Reading a nanobody interface with a DUF2867 protein

The target is a DUF2867 domain-containing protein from Pseudomonadota, possibly just one domain of it, and the binder is a nanobody. All structures and outcomes here are computational predictions; none comes from an assay.

Target sequence: MMKVIAAELPSHSALLKRVGALDFLDCYRVESVLEPRQAADIITDFPLWARSLIYVRNAITSPFGLSKNGPIAEDKVGFFPVESDSDSELIAGFNDKHLDFRVSVMSHQGHVYLATWVHPNNMAGTLYLNAILPFHIVIARNALMRVGSHCSRVRHEHLGKEKRS

Starting nanobody: QVQLQESGGGLVQAGGSLRLSCAASAALSSIGNVGWYRQAPGKERAAAAAAVGGVSKPAADSVKGRFTISRDNAKNTVYLQMNSLKPEDTAVYYCAANVYVPFFGNYWGQGTQVTVSS

Folding the sequences together gives this model.
Amino acid sequence: MMKVIAAELPSHSALLKRVGALDFLDCYRVESVLEPRQAADIITDFPLWARSLIYVRNAITSPFGLSKNGPIAEDKVGFFPVESDSDSELIAGFNDKHLDFRVSVMSHQGHVYLATWVHPNNMAGTLYLNAILPFHIVIARNALMRVGSHCSRVRHEHLGKEKRS
Amino acid sequence: QVQLQESGGGLVQAGGSLRLSCAASAALSSIGNVGWYRQAPGKERAAAAAAVGGVSKPAADSVKGRFTISRDNAKNTVYLQMNSLKPEDTAVYYCAANVYVPFFGNYWGQGTQVTVSS
């Protein structure tokens, strides 16, 4: 079952230390037993159509002068520098001139959660956030659908292996 | 356009309690984070409490354990329960919320005066 639904951020998330009442925060979940790093790798491995949406997003937002690539870092998931990586939660992202953001990937009670926090630092950051928001929603929901589908494929392959042995 | 209207302010003696209400014109399910801010005479507006990602958190150590934020989605209302009030809690209290649709933005109420007498 690969139903992606809006969810509340789990109360133990380290992301809560950053989030203010006026900041953007969303969270989605899908049924999955993947660990946070495994899920994060799937989430950031964008299919061709999502890469096209990211290209359109970047073209629309290029007059804002925002970074298209994350800063150089030793540990990344996709383009995002990893800030922390634990058994239950991976947080990645960076601070930029116009906005600070983090994504959180969590494993909790048989679900994987994907949360996004954004703090706009100025009006340009707020405008950028509003410009990318419909792209973000489509991309985030699809990424979690891929996480749920991956878990189903792995479970199916595991059952097939047991039958053969 | 989202409208936020505070109520429940007034005069209370030190040590007393007060519950502020914030009625929203839109369903709270369409509102993201909510918070209460306060502004004392001659000071900048500061956070008093917040409900973020479904979790209530105090904004500062000075109100920790005394102020509790809650929301009632059925009534489209956010509450601030203030206990053990002190004269330094005297301020105008503002409800704030962010809304994501059609655009992400922050909204404020008009404020309600809370006065704590010694």

The site on the target includes a loop from V19 to D23, the strand after it (F24 to Y28), and helical residues such as L16, L129 and N130. Numbering is sequential along each chain and follows no antibody scheme. Each variant is built from, and compared with, the best design so far, called the parent sequence.

1. Q: Y100F edits a CDR3 tyrosine that lies against target F24 and L25 and hydrogen-bonds to the L25 backbone. True or false: predicted binding falls. A: True, and the parent sequence stays. The variant has no reliable docked position. Phenylalanine lacks the hydroxyl needed for that bond, which may matter in this particular sequence context.

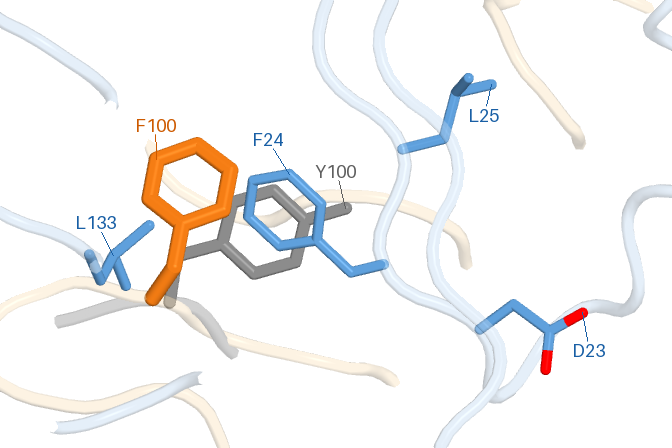
Y100F beside target F24 and L25, with the old side chain gray, the new one orange and target residues blue. Only one of the repeated predictions is pictured each time, with dashes for its possible hydrogen bonds; the text goes by what most predictions agree on, which may be fewer bonds.

2. Q: In CDR2, V52 rests on target V19. Will V52I let the binder engage more strongly? A: Yes, predicted binding improves, and the edit is kept. I52 reaches target L16 as well as V19, and binder G54 gains a backbone hydrogen bond to target E8. The extra carbon probably fills this hydrophobic patch better.

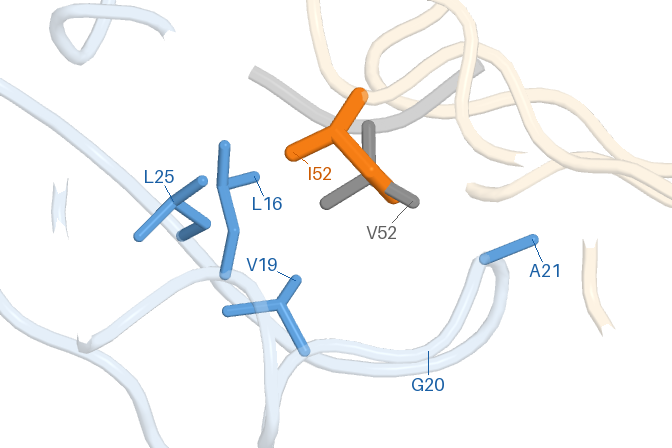
V52I with target L16, V19 and G20.

3. Q: N98Y replaces a CDR3 asparagine that hydrogen-bonds to the backbone of target A21 and D23. Which binds more tightly, variant or parent sequence? A: The parent sequence, by a wide predicted margin. No convincing complex emerges, perhaps because a ring is too bulky so near the target loop.

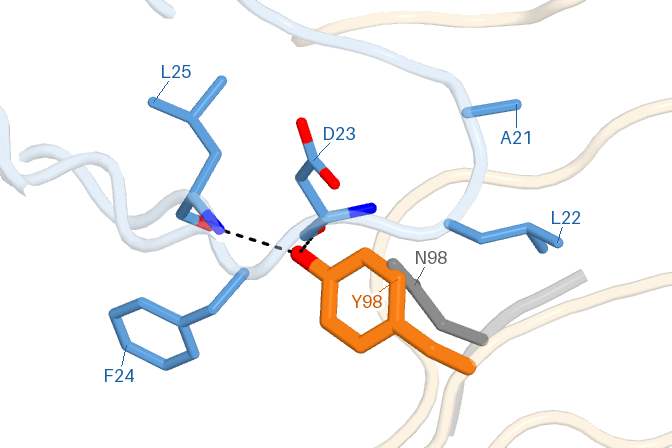
N98Y with target A21, L22 and D23.

4. Q: G54Y, N98I and F104Y come together. G54 bonds to target E8, and N98 to A21 and D23. In CDR3, F104 contacts target D23, F24 and L129, and its backbone bonds to N130. Do the edits strengthen or weaken the complex? A: They greatly weaken it in the prediction, leaving its geometry uncertain, and are dropped. All three add bulk, so crowding is plausible, but none can be singled out.

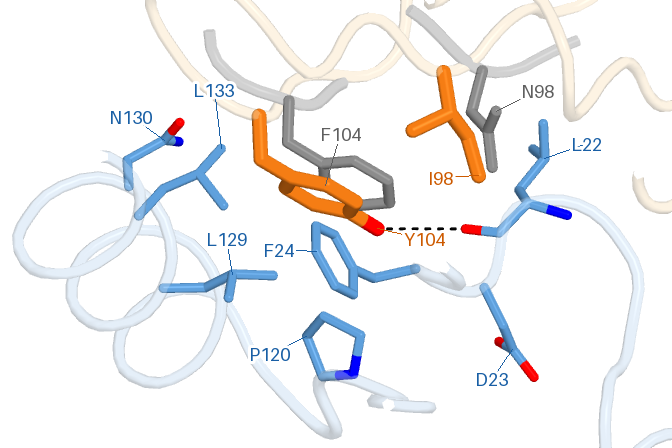
F104Y and N98I with target D23, F24, L129 and N130.

5. Q: G35R, G53A and G54A replace a CDR1 glycine that grazes target A21 and two CDR2 glycines that respectively graze and bond to target E8. True or false: the binder no longer binds as well. A: True, it is predicted to bind far less well, so the parent sequence stands. No dependable placement is found. One or more of these positions may need glycine's smallness or flexibility.

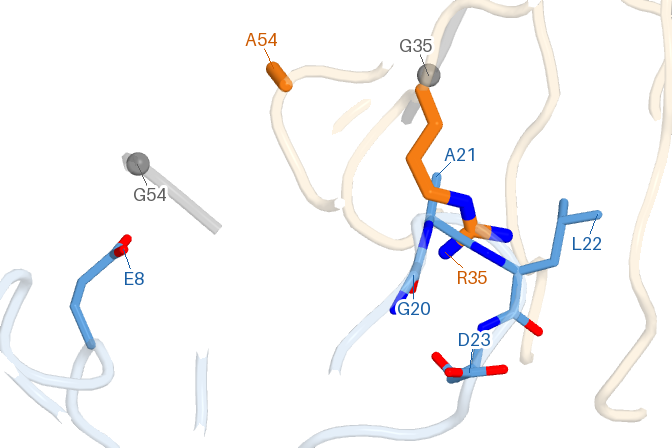
G35R and G54A overlaid on the parent's pose, with target E8 and A21.

6. Q: F104L alone changes the ring that meets target D23, F24 and L129. Will the binder hold on more strongly? A: No, predicted binding is much weaker, and the edit is discarded. The variant finds no clear way to dock. Leucine is still hydrophobic, so the site probably needs the size and flat shape of phenylalanine.

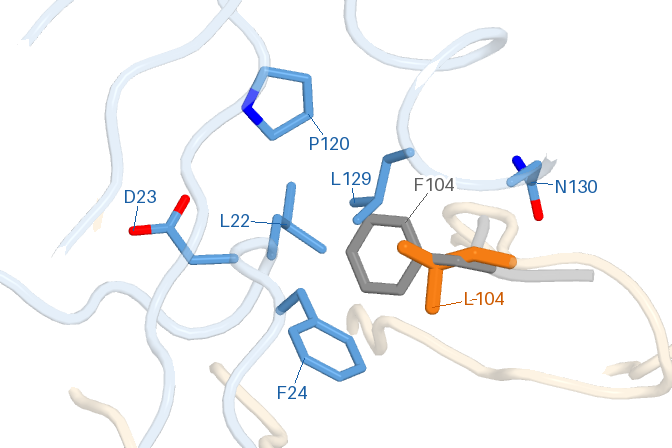
F104L with target D23, F24 and L129.

7. Q: K57Y, Y100R and F104Q alter a CDR2 lysine bonded to the backbone of target L16 and V19, along with both CDR3 rings that contact target F24. Which binds more tightly, variant or parent sequence? A: The parent sequence is predicted to, by far. The variant's placement is unresolved. Losing the F104 ring could be enough, as F104L suggests, though the edits cannot be separated.

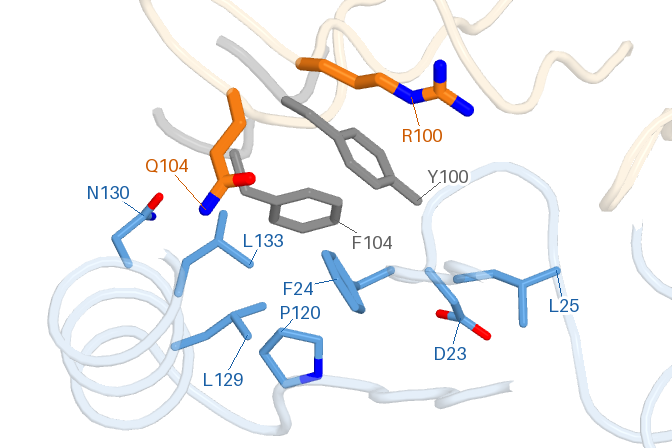
F104Q and Y100R overlaid on the parent's pose, with target F24, L25 and L129.

8. Q: In CDR3, N106 touches target L22 and hydrogen-bonds to its backbone. Does N106V strengthen or weaken the complex? A: It weakens the modelled complex and is not kept. Valine still touches L22 but cannot make the bond, and the bonds from binder N33 to target D23 and binder G54 to target E8 also disappear. Asparagine may help seat the target loop.

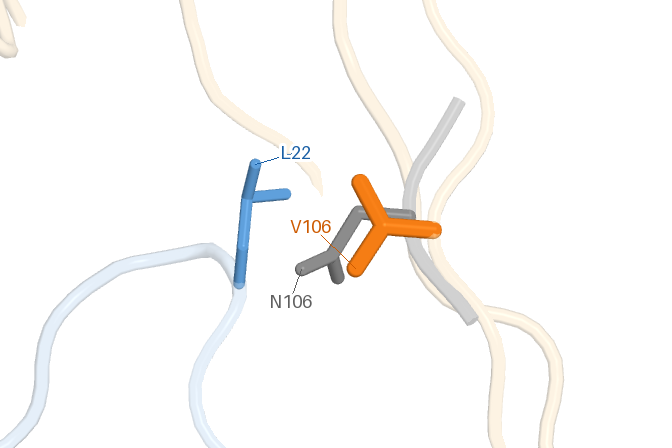
N106V with target L22.

9. Q: N33T, G35N and G53R change CDR1's N33, which contacts target A21 and bonds to the D23 backbone, and the glycines skimming target A21 and E8. True or false: binding suffers. A: True, it drops sharply in the prediction, and the parent sequence remains. No trustworthy complex results. Filling the glycine spaces or shortening residue 33 could each be responsible.

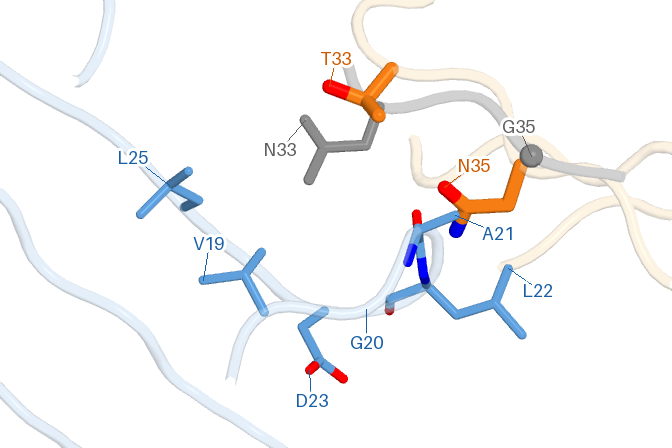
N33T and G35N overlaid on the parent's pose, with target A21 and D23.

10. Q: N98A and Y100R replace the residue bonded to target A21 and D23 and the one bonded to target L25. Will the binder engage more strongly? A: Yes, predicted binding improves, and both edits carry forward. A98 gives up its hydrogen bonds and nestles against target L22. R100 retains the F24 contact and the L25 backbone bond, while binder F104 now reaches target P120. A smaller residue at 98 may let CDR3 settle better, but neither edit is tested alone.

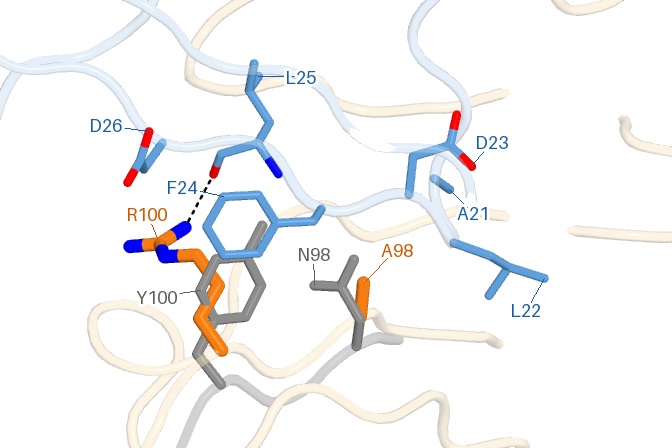
Y100R and N98A with target L22, F24 and L25.

11. Q: R100F swaps out the arginine touching target F24 and bonded to L25. Which binds more tightly, variant or parent sequence? A: Neither; they look equivalent in the prediction, and R100 stays. F100 loses the bond but lies against both target F24 and L25, which may compensate. Phenylalanine fared worse than tyrosine while the binder had N98, so the bond's value seems to depend on context.

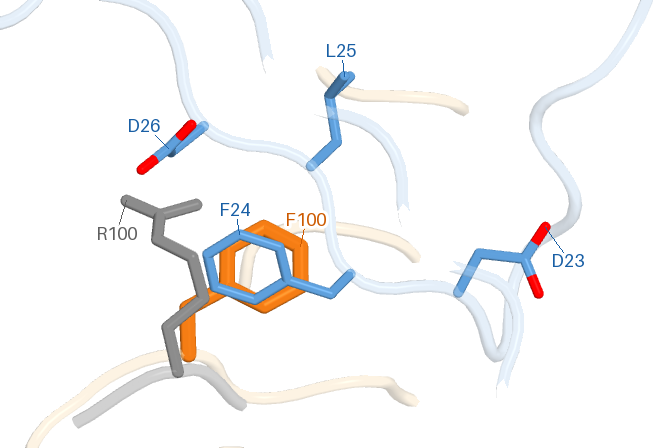
R100F with target F24 and L25.

12. Q: N33 now contacts target A21 and L25 and bonds to the D23 backbone. Does N33R strengthen or weaken the complex? A: It weakens the predicted complex greatly and is dropped. R33 bonds to the backbone of target G20, A21 and D23, and binder A96 gains contact with target L22. However, binder V55 loses target L16, and binder F104 loses target P120. The long side chain may shift the binder, costing more in packing than the bonds repay.

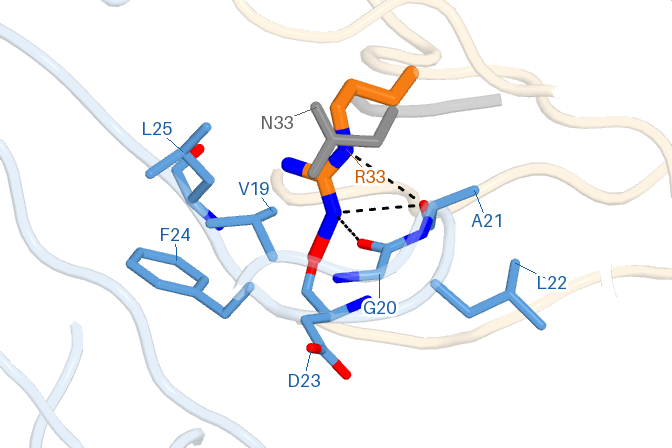
N33R with target G20, A21 and D23.

13. Q: A98R and F104L replace the alanine on target L22 and the ring among target D23, F24, P120 and L129. True or false: the variant binds less well. A: True, far less well by prediction, and neither edit is kept. Its docking is uncertain. F104L was already costly alone, so the effect of arginine is unknown.

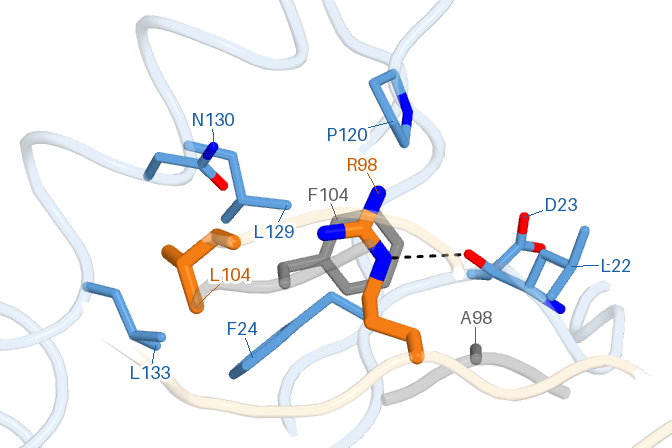
F104L and A98R with target L22, F24, P120 and L129.

14. Q: V101R, F103Y and G105A all fall in CDR3. F103 rests on target N130, while V101 and G105 make no stable contact. Will the binder engage more strongly? A: Yes, predicted binding is stronger, and all three join the parent sequence. Y103 stays on target N130, R101 only brushes target Y28, and A105 makes no lasting contact. The contacts do not explain the gain; alanine might stiffen the loop, but no edit is isolated.

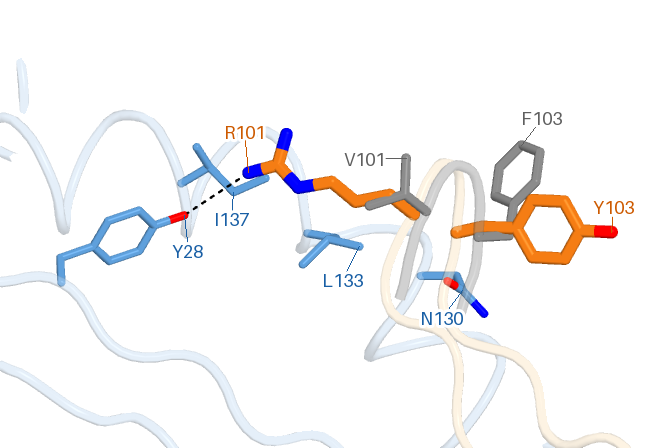
F103Y and V101R with target Y28 and N130.

15. Q: K57F, P102L and F104K change the lysine bonded to target L16 and V19, a CDR3 proline grazing target L133, and the ring against target F24, P120 and L129. Which binds more tightly, variant or parent sequence? A: The parent sequence, by a large computed margin. The variant has no credible docked arrangement. A charge among those nonpolar residues is a likely cost, though the other edits may contribute.

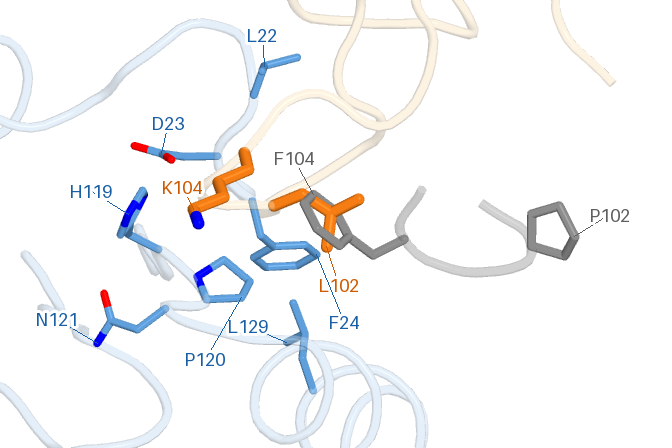
F104K and P102L overlaid on the parent's pose, with target F24, P120 and L129.

16. Q: In CDR2, V55 lies on target S11 and L16. Does V55Y strengthen or weaken the complex? A: It does neither in the prediction, so valine stays. Y55 touches the same residues, and binder K57 gains a bond to the target K17 backbone. The position appears to have room for a ring without rewarding it.

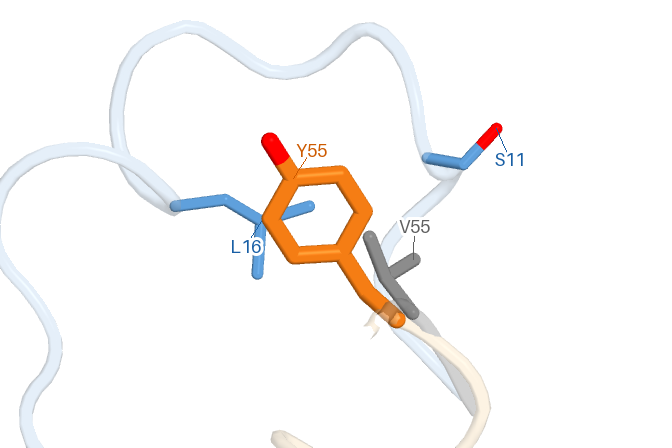
V55Y with target S11 and L16.

17. Q: R101K replaces the arginine that brushes target Y28. True or false: the binder no longer binds as well. A: False; it is predicted to bind about equally, and R101 stays. K101 has no consistent target contact, suggesting that the light touch on Y28 matters little.

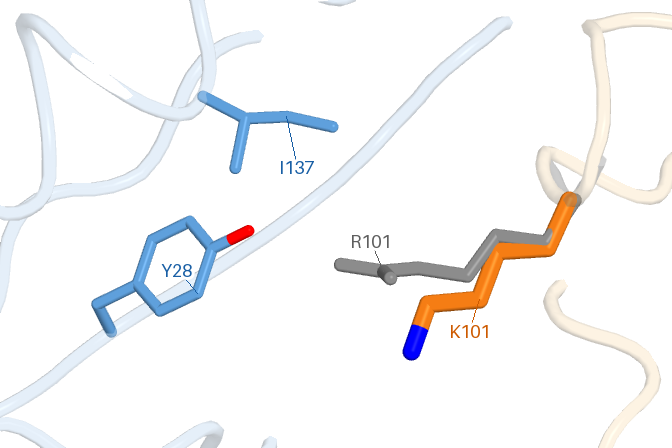
R101K with target Y28 and I137.

The best design is variant 14, carrying V52I, N98A, Y100R, V101R, F103Y and G105A. It is predicted to bind far better than the start, with moderate confidence in the modelled interface.

Final nanobody: QVQLQESGGGLVQAGGSLRLSCAASAALSSIGNVGWYRQAPGKERAAAAAAIGGVSKPAADSVKGRFTISRDNAKNTVYLQMNSLKPEDTAVYYCAAAVRRPYFANYWGQGTQVTVSS

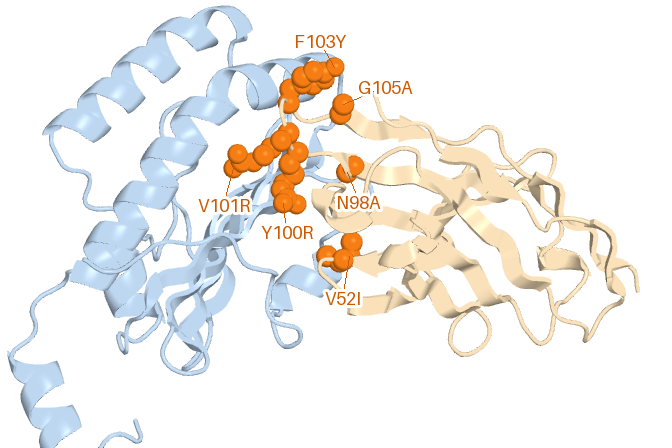
The whole final complex, with the target pale blue, the binder pale orange and side chains that differ from the start as orange spheres.

For this target, the predictions favor phenylalanine at binder position 104, set against target D23, F24, P120 and L129, with an aromatic neighbor at 103 on target N130. Target L22 is surrounded by binder Y37, A96, A98, N106 and W108; a small residue suits 98, and asparagine outperforms valine at 106. In CDR2, isoleucine at 52 covers target L16 and V19, whose backbone bonds to binder K57. Alongside A98, position 100 accepts arginine or phenylalanine against target F24, while 55 and 101 also allow some choice.

The predictions disfavor leucine at 104, tyrosine at 98 and arginine at 33, despite its added hydrogen bonds. Replacing K57 or the glycines at 35, 53 and 54 also looks risky, although those edits appear only in combinations.